# A nanobody at the helix and loop of a Thermobifida carrier domain

A glutamate projects from the end of a helix in the target, a carrier domain-containing protein from Thermobifida. Beside it lie a nonpolar patch and an acidic loop.

Target sequence: MALMNQIETLSAEILPLVAEKCEVPDEVALDTAFDSLDLDSLALVELSVQLTKKFGVEVTDDELFTAGSVARVAELLATKGAHS

Starting nanobody: QVQLVESGGGVVQPGRSLRLSCAASGSTSSIRRMGWYRQAPGKQRELVASILVSDGSTNYADSVKGRFTISRDNSKNTMYLQMNSLKPEDTAVYYCYAGTLVYSLSRGLLFTRYWGQGTQVTVSS

Backbone model:
């Protein structure tokens, strides 16, 4: 089994949180667009609070909207120095 | 590849209790989270409670906090929902789910949810 890199490790922690904000997707991948999950602005605000608390770095709903997928959010968090 | 079987639903009077069970089989080592959703007639399916497999930490919808308790028996791959002080607004079909993380060579890391068939809970006044 290949070792997970930092982005994969962060993604594994982010993915379940995003999936819980969606109505009923049976499968969510790292590159699944948030637009396709119908995440509204309230969901992104709630997610931003959860991620800020979990990783100890500030993440805004606007940044989540711009990132647009779990993989992009993981990259954003890594840039901000987040560790899992 | 995860199968879930719910049991324990029924019809009860307000203020009474029910205990739901969800037995998991198949590729159970990939499960990271288990939980319960419910769906009342004409409403969207909503999260009720969830439990992390790794450390047993729990999450509850505000509407059930203090009344419902989720727990898991690791030795039997079975999850429970103890529902106390039931109210008519708790009437719904309750669905067990299991969230899994798998690594696909073609897709990379995936979060996949498996669902049970549902069990009816009716609280009649």
């Amino acid at each position: 089994m290949a070792l997970m890199n930092q982005i994969e490790t962060l993604s594994a922690e982010i993915l379940p949180l995003v999936a819980e904000k969606c109505e009923v997707p049976d499968e969510v991948a790292l590159d699944t667009a948030f637009d396709s999950l119908d995440l509204d602005s309230l969901a992104l605000v709630e997610l931003s609070v959860q991620l800020t608390k979990k990783f100890g770095v500030e993440v805004t709903d606007d940044e989540l909207f711009t990132a647009g997928s779990v993989a992009r959010v993981a990259e954003l968090l890594a840039t901000k120095g987040a560790h899992s | 590849q995860v199968q879930l079987v719910e049991s324990g639903g029924g019809v009860v009077q307000p203020g009474r209790s029910l205990r739901l069970s969800c037995a998991a089989s198949g590729s159970t080592s990939s499960i990271r989270r288990m939980g319960w959703y419910r769906q009342a007639p004409g409403k969207q399916r909503e999260l009720v409670a969830s439990i992390l497999v790794s450390d047993g930490s729990t999450n509850y919808a505000d509407s059930v906090k203090g009344r419902f308790t989720i727990s898991r028996d690791n030795s039997k791959n079975t999850m429970y929902l103890q529902m106390n002080s039931l109210k008519p607004e708790d009437t719904a079909v309750y669905y067990c789910y299991a969230g899994t993380l798998v690594y696909s060579l073609s897709r990379g890391l995936l979060f996949t949810r498996y669902w049970g068939q549902g069990t009816q809970v009716t609280v009649s006044s």

All structures and outcomes here are computed predictions, untested by experiment. Numbering runs sequentially along each chain, without an antibody scheme.

That glutamate, Glu20, forms a salt bridge with Arg33 in the binder's CDR1. From CDR3, Leu101, Leu109 and Phe111 cover the patch around target Leu15, while the backbones of Phe111 and Arg113 hydrogen-bond to those of target Val28 and Asp26. Every substitution is made in the binder, on the best design so far, called the reference.

## The acidic loop and the helix edges

The first variant combines Ser50→Thr and Arg113→Gln. The serine, in CDR2, grazes target Glu20; the arginine bonds to the target backbone at Pro25 and Asp26. Predicted affinity is sharply lowered. No reliable pose emerges, and although glutamine's shorter, neutral side chain may suit the loop poorly, either substitution could be responsible.

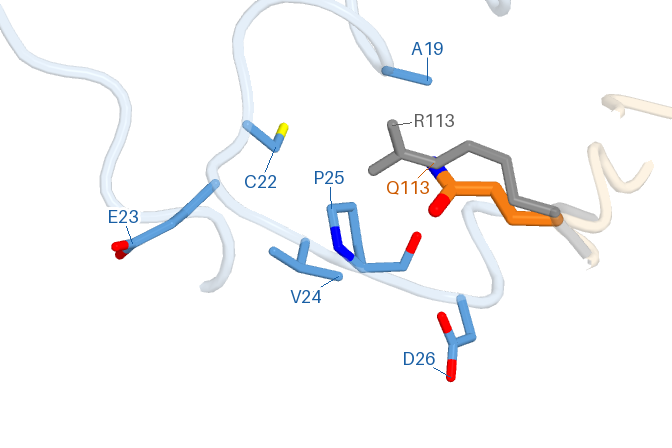
Arg113→Gln overlaid on the reference pose near target Pro25 and Asp26, with the old side chain gray, the new orange and target residues blue. Only one of the repeated predictions is pictured each time, with dashes for its possible hydrogen bonds; the text counts only contacts that most of the models share.

Tyr103→Arg replaces a CDR3 ring that only brushes target Glu8. The modelled effect on binding is neutral. Arginine forms a salt bridge with Glu8, and binder Ser50 gains a hydrogen bond to target Glu20, but such exposed pairs may only repay the cost of shedding water. The substitution is not retained.

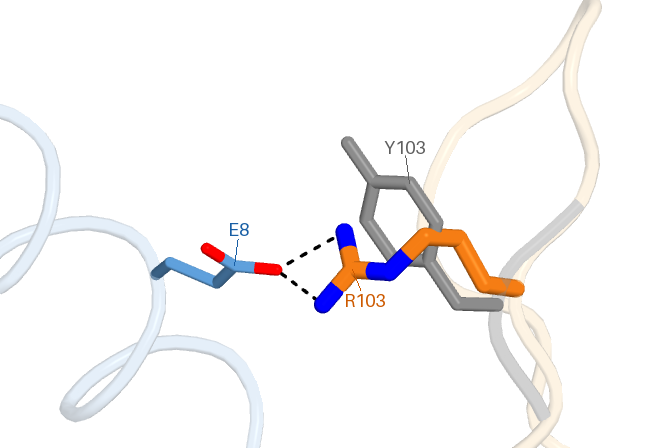
Tyr103→Arg beside target Glu8.

Tyr103→Gly, Leu110→Ser and Arg113→Leu alter that ring, a leucine resting on target Glu27 and Ala29, and the loop-binding arginine. The model suggests that affinity ends up far lower. The binder cannot be placed with confidence; lost packing and lost side-chain hydrogen bonding are both plausible causes.

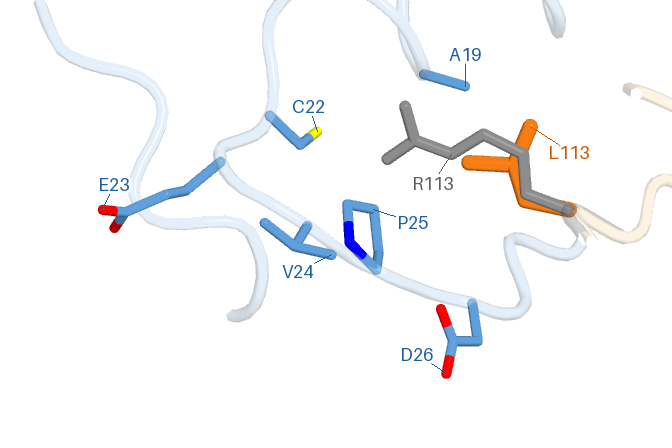
Arg113→Leu overlaid on the reference pose near target Pro25 and Asp26.

Arg33→Lys and Arg113→Asp change the partners of target Glu20 and the loop backbone, alongside Tyr97→Ser at a CDR3 position without steady contact. The predicted consequence is greatly weakened binding. The pose is uncertain, though the acidic loop would be expected to repel an aspartate.

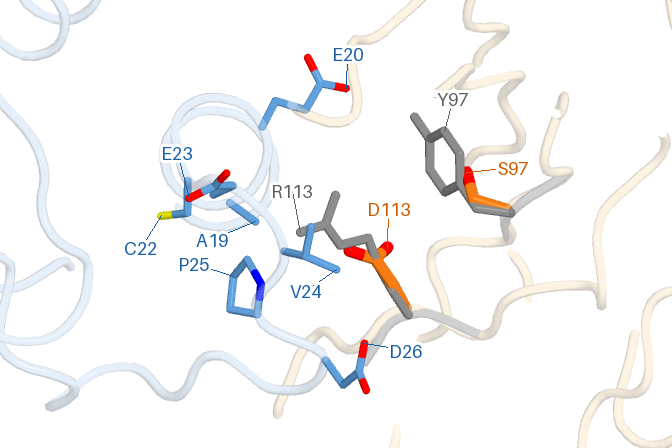
Arg113→Asp and Tyr97→Ser overlaid on the reference pose near target Glu20 and Asp26.

## The nonpolar patch and its flanks

Consider Leu109→Ser, where leucine nestles among target Ser11, Ala12, Leu15 and Leu30. Relative to the reference, computed affinity is lowered. No dependable contacts can be read, but this single substitution suggests that a small polar side chain covers the patch inadequately.

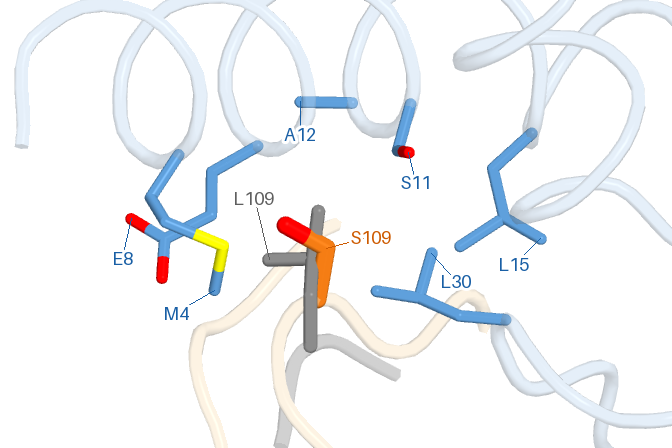
Leu109→Ser among target Ser11, Ala12, Leu15 and Leu30.

Tyr103→His, Arg107→Met and Arg113→Leu replace, respectively, the ring near target Glu8, the CDR3 salt-bridge partner of target Glu27 and the donor to the loop backbone. The predicted effect is strongly negative, with no settled pose. Removing two positive charges facing an acidic surface probably contributes.

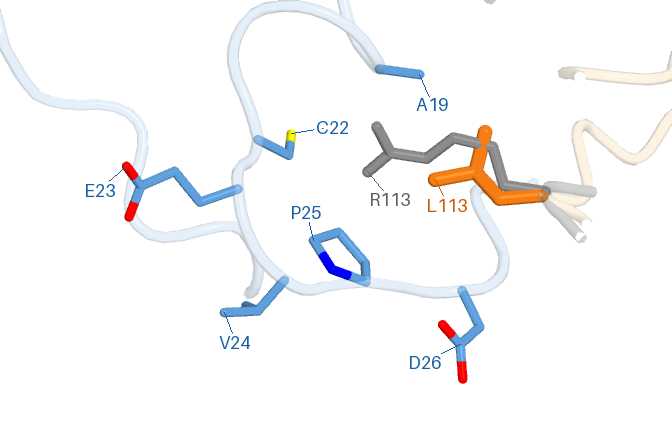
Arg113→Leu beside target Glu23, Pro25 and Asp26.

Ser50→Asn and Ser54→Asp both lie in CDR2, where the first serine scarcely reaches target Glu20 and the second has no regular partner. The model suggests higher affinity, and this variant becomes the reference. Asn50 hydrogen-bonds to Glu20, while Asp54 stays free; binder Arg33 and Arg107 add packing against target Pro16 and Ala29, respectively. The amide's longer reach is a likely explanation, though it is not tested alone.

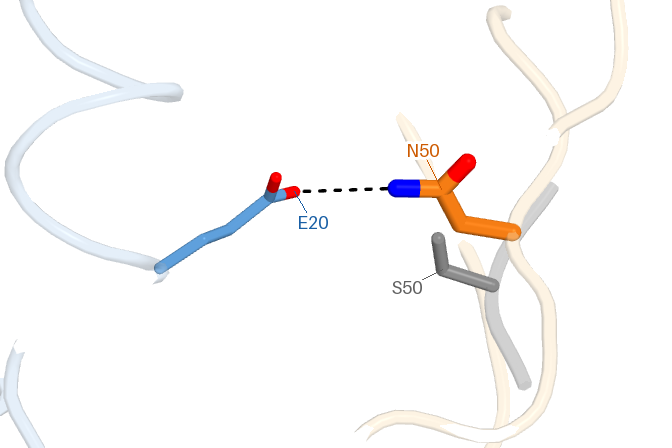
Ser50→Asn beside target Glu20.

Leu101→Tyr, Arg107→Asp and Leu109→Phe come together. In the new reference, Leu101 touches target Ala12, Leu109 covers the patch, and Arg107 engages target Ala29, Asp31 and Thr32. The computed consequence is much weaker binding. Without a trustworthy pose, crowding by two rings cannot be distinguished from repulsion near Asp31.

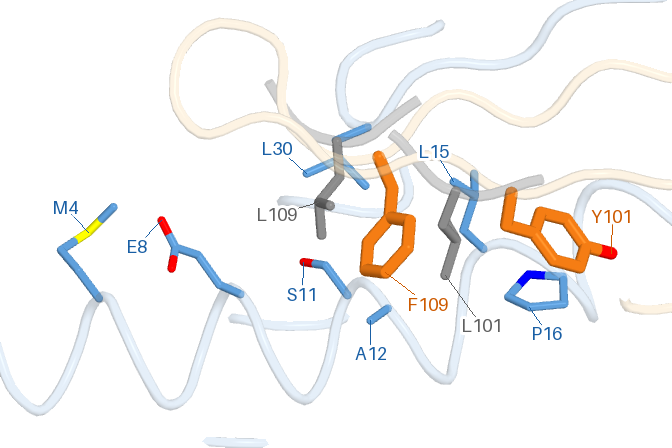
Leu109→Phe and Leu101→Tyr near target Ala12, Leu15 and Leu30.

## Where helix meets loop

Take Tyr97→Phe, Leu101→Pro and Arg113→Glu. The tyrosine skims target Glu20, the leucine meets target Ala12, and the arginine now bonds to the target backbone at Ala19, Cys22, Pro25 and Asp26. Predicted affinity is greatly lowered, and the pose is unresolved. Glutamate's side chain cannot donate to carbonyl oxygens, and proline may distort CDR3.

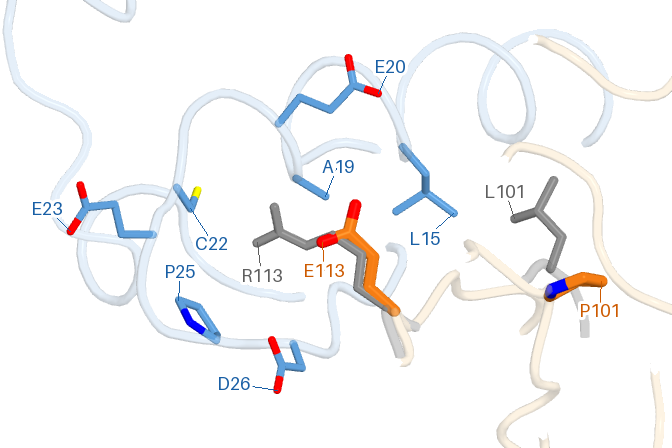
Arg113→Glu and Leu101→Pro overlaid on the reference pose near target Leu15, Ala19 and Asp26.

Asn50→Tyr and Arg113→Tyr put rings in place of the donors to target Glu20 and the loop backbone. The effect on modelled binding is severely negative. No clear placement results; perhaps these rigid side chains cannot reproduce the earlier hydrogen-bond geometry.

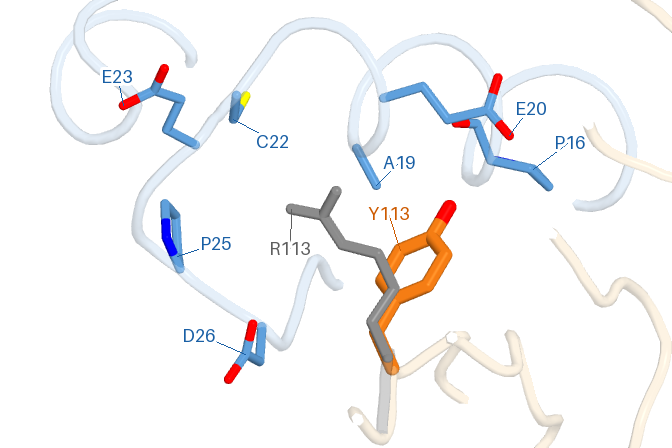
Arg113→Tyr overlaid on the reference pose near target Ala19, Cys22 and Pro25.

Asn50→Asp, Leu101→Ile and Phe111→Tyr modify the partners of target Glu20 and Ala12 and the ring lying on target Leu15, Pro16 and Ala19. The model puts affinity far below the reference and offers no firm pose. An acid facing Glu20 and a hydroxyl on nonpolar surface are both possible liabilities.

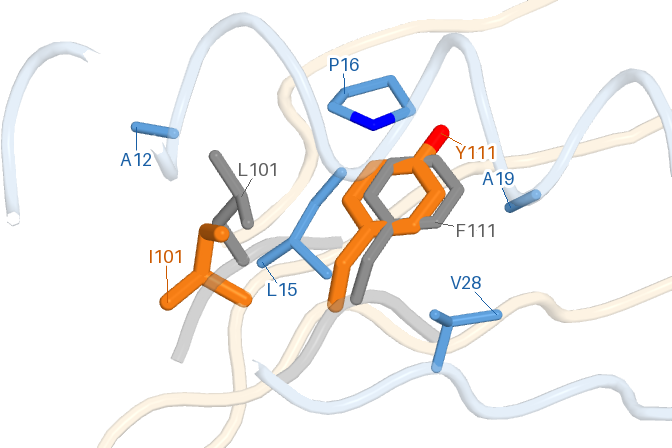
Phe111→Tyr and Leu101→Ile overlaid on the reference pose near target Leu15, Pro16 and Ala19.

## CDR3 across the site

Arg107→Ser replaces a side chain that lies against target Ala29, pairs with Asp31 and hydrogen-bonds to Thr32. The predicted consequence is preserved binding. Serine makes no lasting contact, implying that these peripheral interactions contribute little overall. The reference is unchanged.

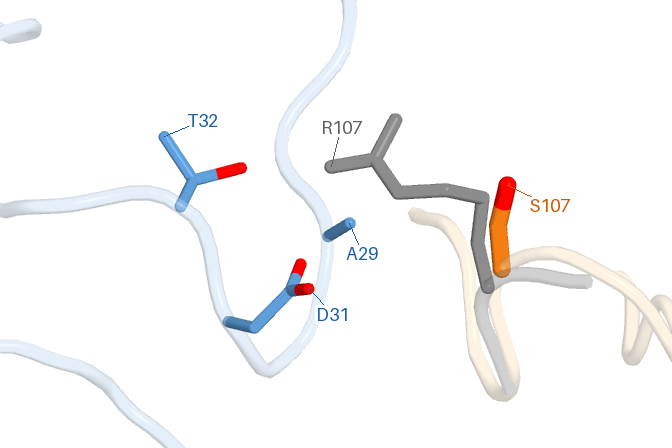
Arg107→Ser near target Ala29, Asp31 and Thr32.

Consider Leu109→His, again at the leucine among target Ser11, Ala12, Leu15 and Leu30. Expected affinity is lowered. Histidine meets target Glu8, Ala12 and Leu30, and binder Arg107 switches from target Asp31 to Glu27. As with serine, polarity probably suits this patch poorly.

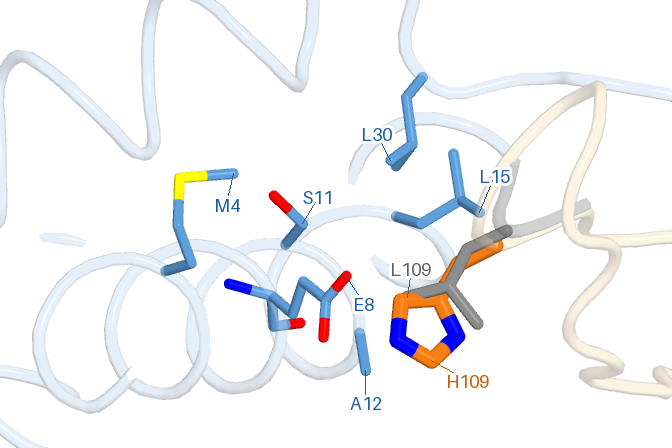
Leu109→His among target Glu8, Ala12, Leu15 and Leu30.

Arg33→Leu, Tyr103→Arg and Arg113→Pro replace the partner of target Pro16 and Glu20, the ring near target Glu8, and the loop-binding arginine. The predicted effect is positive, and all three carry forward. Leu33 rests against Glu20, Arg103 forms a salt bridge with Glu8, and Pro113 lies on target Asp26 and Glu27. Binder Arg32, Tyr37 and Leu52 gain packing, while Asn50 and Trp115 lose hydrogen bonds. Broader packing may offset the polar losses, but no single substitution can be credited.

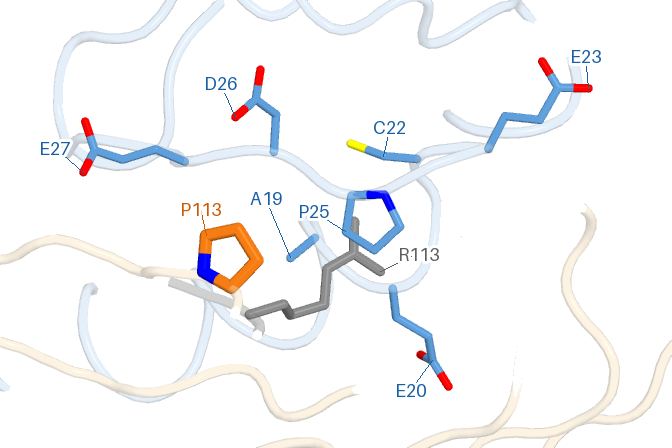
Arg113→Pro beside target Pro25, Asp26 and Glu27.

Arg107→Ser, Leu109→Phe and Pro113→Arg alter, respectively, a salt bridge to target Glu27, packing at target Ala12, Leu15 and Leu30, and packing on the loop. The model suggests higher affinity, making this the reference. Ser107 merely grazes Leu30, and Phe109 covers target Glu8, Ala12 and Leu30. Arg113 bonds to the target backbone at Ala19, Cys22, Glu23, Pro25 and Asp26, and framework Arg45 pairs with Glu23. The gain may come from this network, from a ring less polar than histidine, or from both.

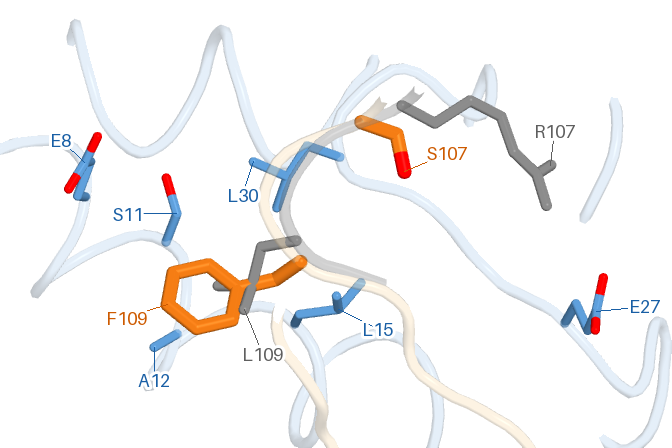
Leu109→Phe and Arg107→Ser near target Glu8, Ala12, Glu27 and Leu30.

Leu105→Ser changes a CDR3 residue with no stable target contact. The computed consequence is strengthened binding, and the substitution is kept. Serine is equally unengaged, although binder Asn50 and Asn59 gain hydrogen bonds to target Glu20. Local contacts do not explain the result, which may be indirect.

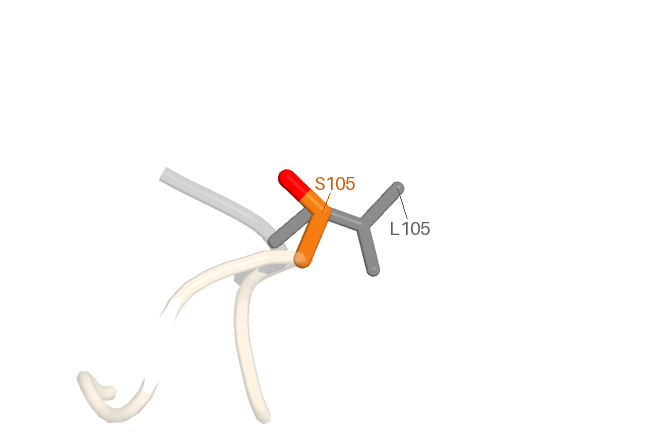
Leu105→Ser, with no target residue close enough to draw.

## The loop's side chains and backbone

Take Leu33→Ile with Leu110→Ser, at leucines lying against target Glu20 and against target Glu27 and Ala29. Predicted affinity is steeply lowered. Ile33 still touches Glu20, Ser110 trades packing for a hydrogen bond to Glu27, and binder Asn59 and Trp115 each lose a contact. Both variants carrying Ser110 fare badly, hinting that leucine's bulk matters, though neither isolates it.

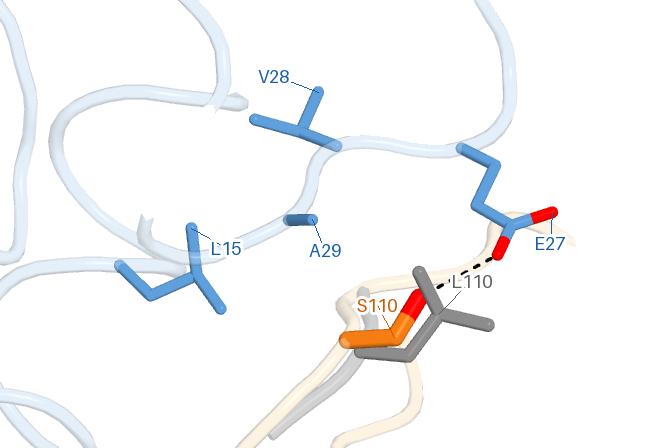
Leu110→Ser beside target Glu27, Val28 and Ala29.

Arg113→His shortens the side chain that bridges the target backbone from Ala19 to Pro25. The modelled effect on binding is strongly negative. Histidine only leans on target Asp26, and binder Arg45 and Asn50 lose their bonds to target Glu23 and Glu20. Arginine's reach, charge and multiple donors appear to suit this turn far better.

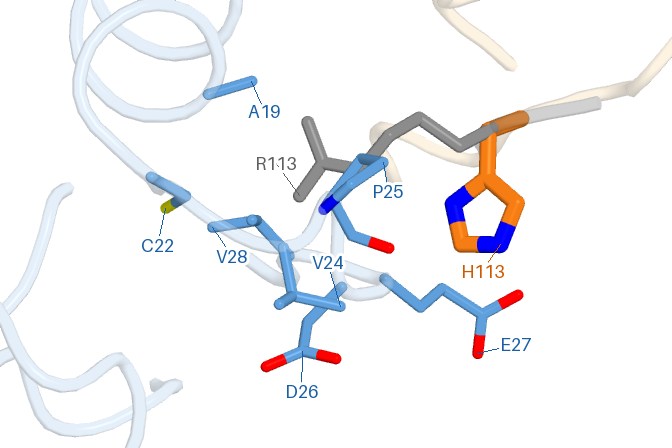
Arg113→His near target Ala19, Cys22, Pro25 and Asp26.

## The whole interface

The best design is the variant that introduces Leu105→Ser. It also carries Arg33→Leu, Ser50→Asn, Ser54→Asp, Tyr103→Arg, Arg107→Ser and Leu109→Phe, and is predicted to bind far better than the start, in a confidently modelled pose.

Final sequence: QVQLVESGGGVVQPGRSLRLSCAASGSTSSIRLMGWYRQAPGKQRELVANILVDDGSTNYADSVKGRFTISRDNSKNTMYLQMNSLKPEDTAVYYCYAGTLVRSSSSGFLFTRYWGQGTQVTVSS

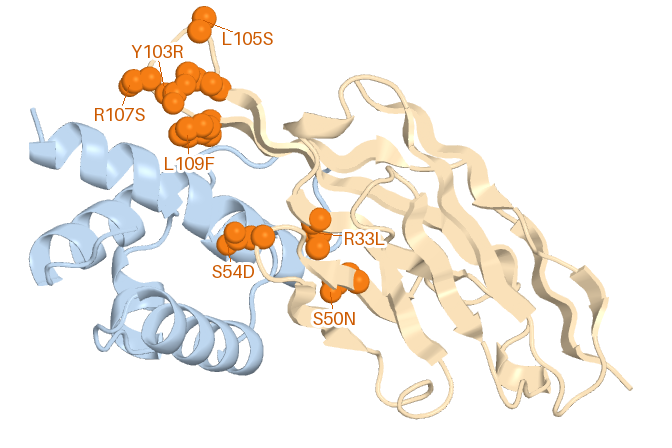
The final complex, with the target pale blue, the binder pale orange and side chains that differ from the start as orange spheres.

The predictions favor a CDR3 that pairs its backbone with the target loop and offers arginine at 113 to the carbonyls. Proline is the only alternative there seen in an improved variant, and only alongside other substitutions. They also favor nonpolar cover: Leu101, Phe111 and phenylalanine or leucine at 109 along the helix, with Leu110 on the loop. Around target Glu20, the preferred arrangement combines asparagine donors at binder positions 50 and 59 with packing from Leu33 and Leu52, while framework Tyr37, Arg45 and Trp115 surround target Glu23.

Salt bridges from binder positions 103 and 107 appear optional, and serine is preferred to leucine at 105. The predictions argue against polar residues at 109 and histidine at 113 and, less certainly because the substitutions come in combination, against serine at 110 and acids facing the target's carboxylates.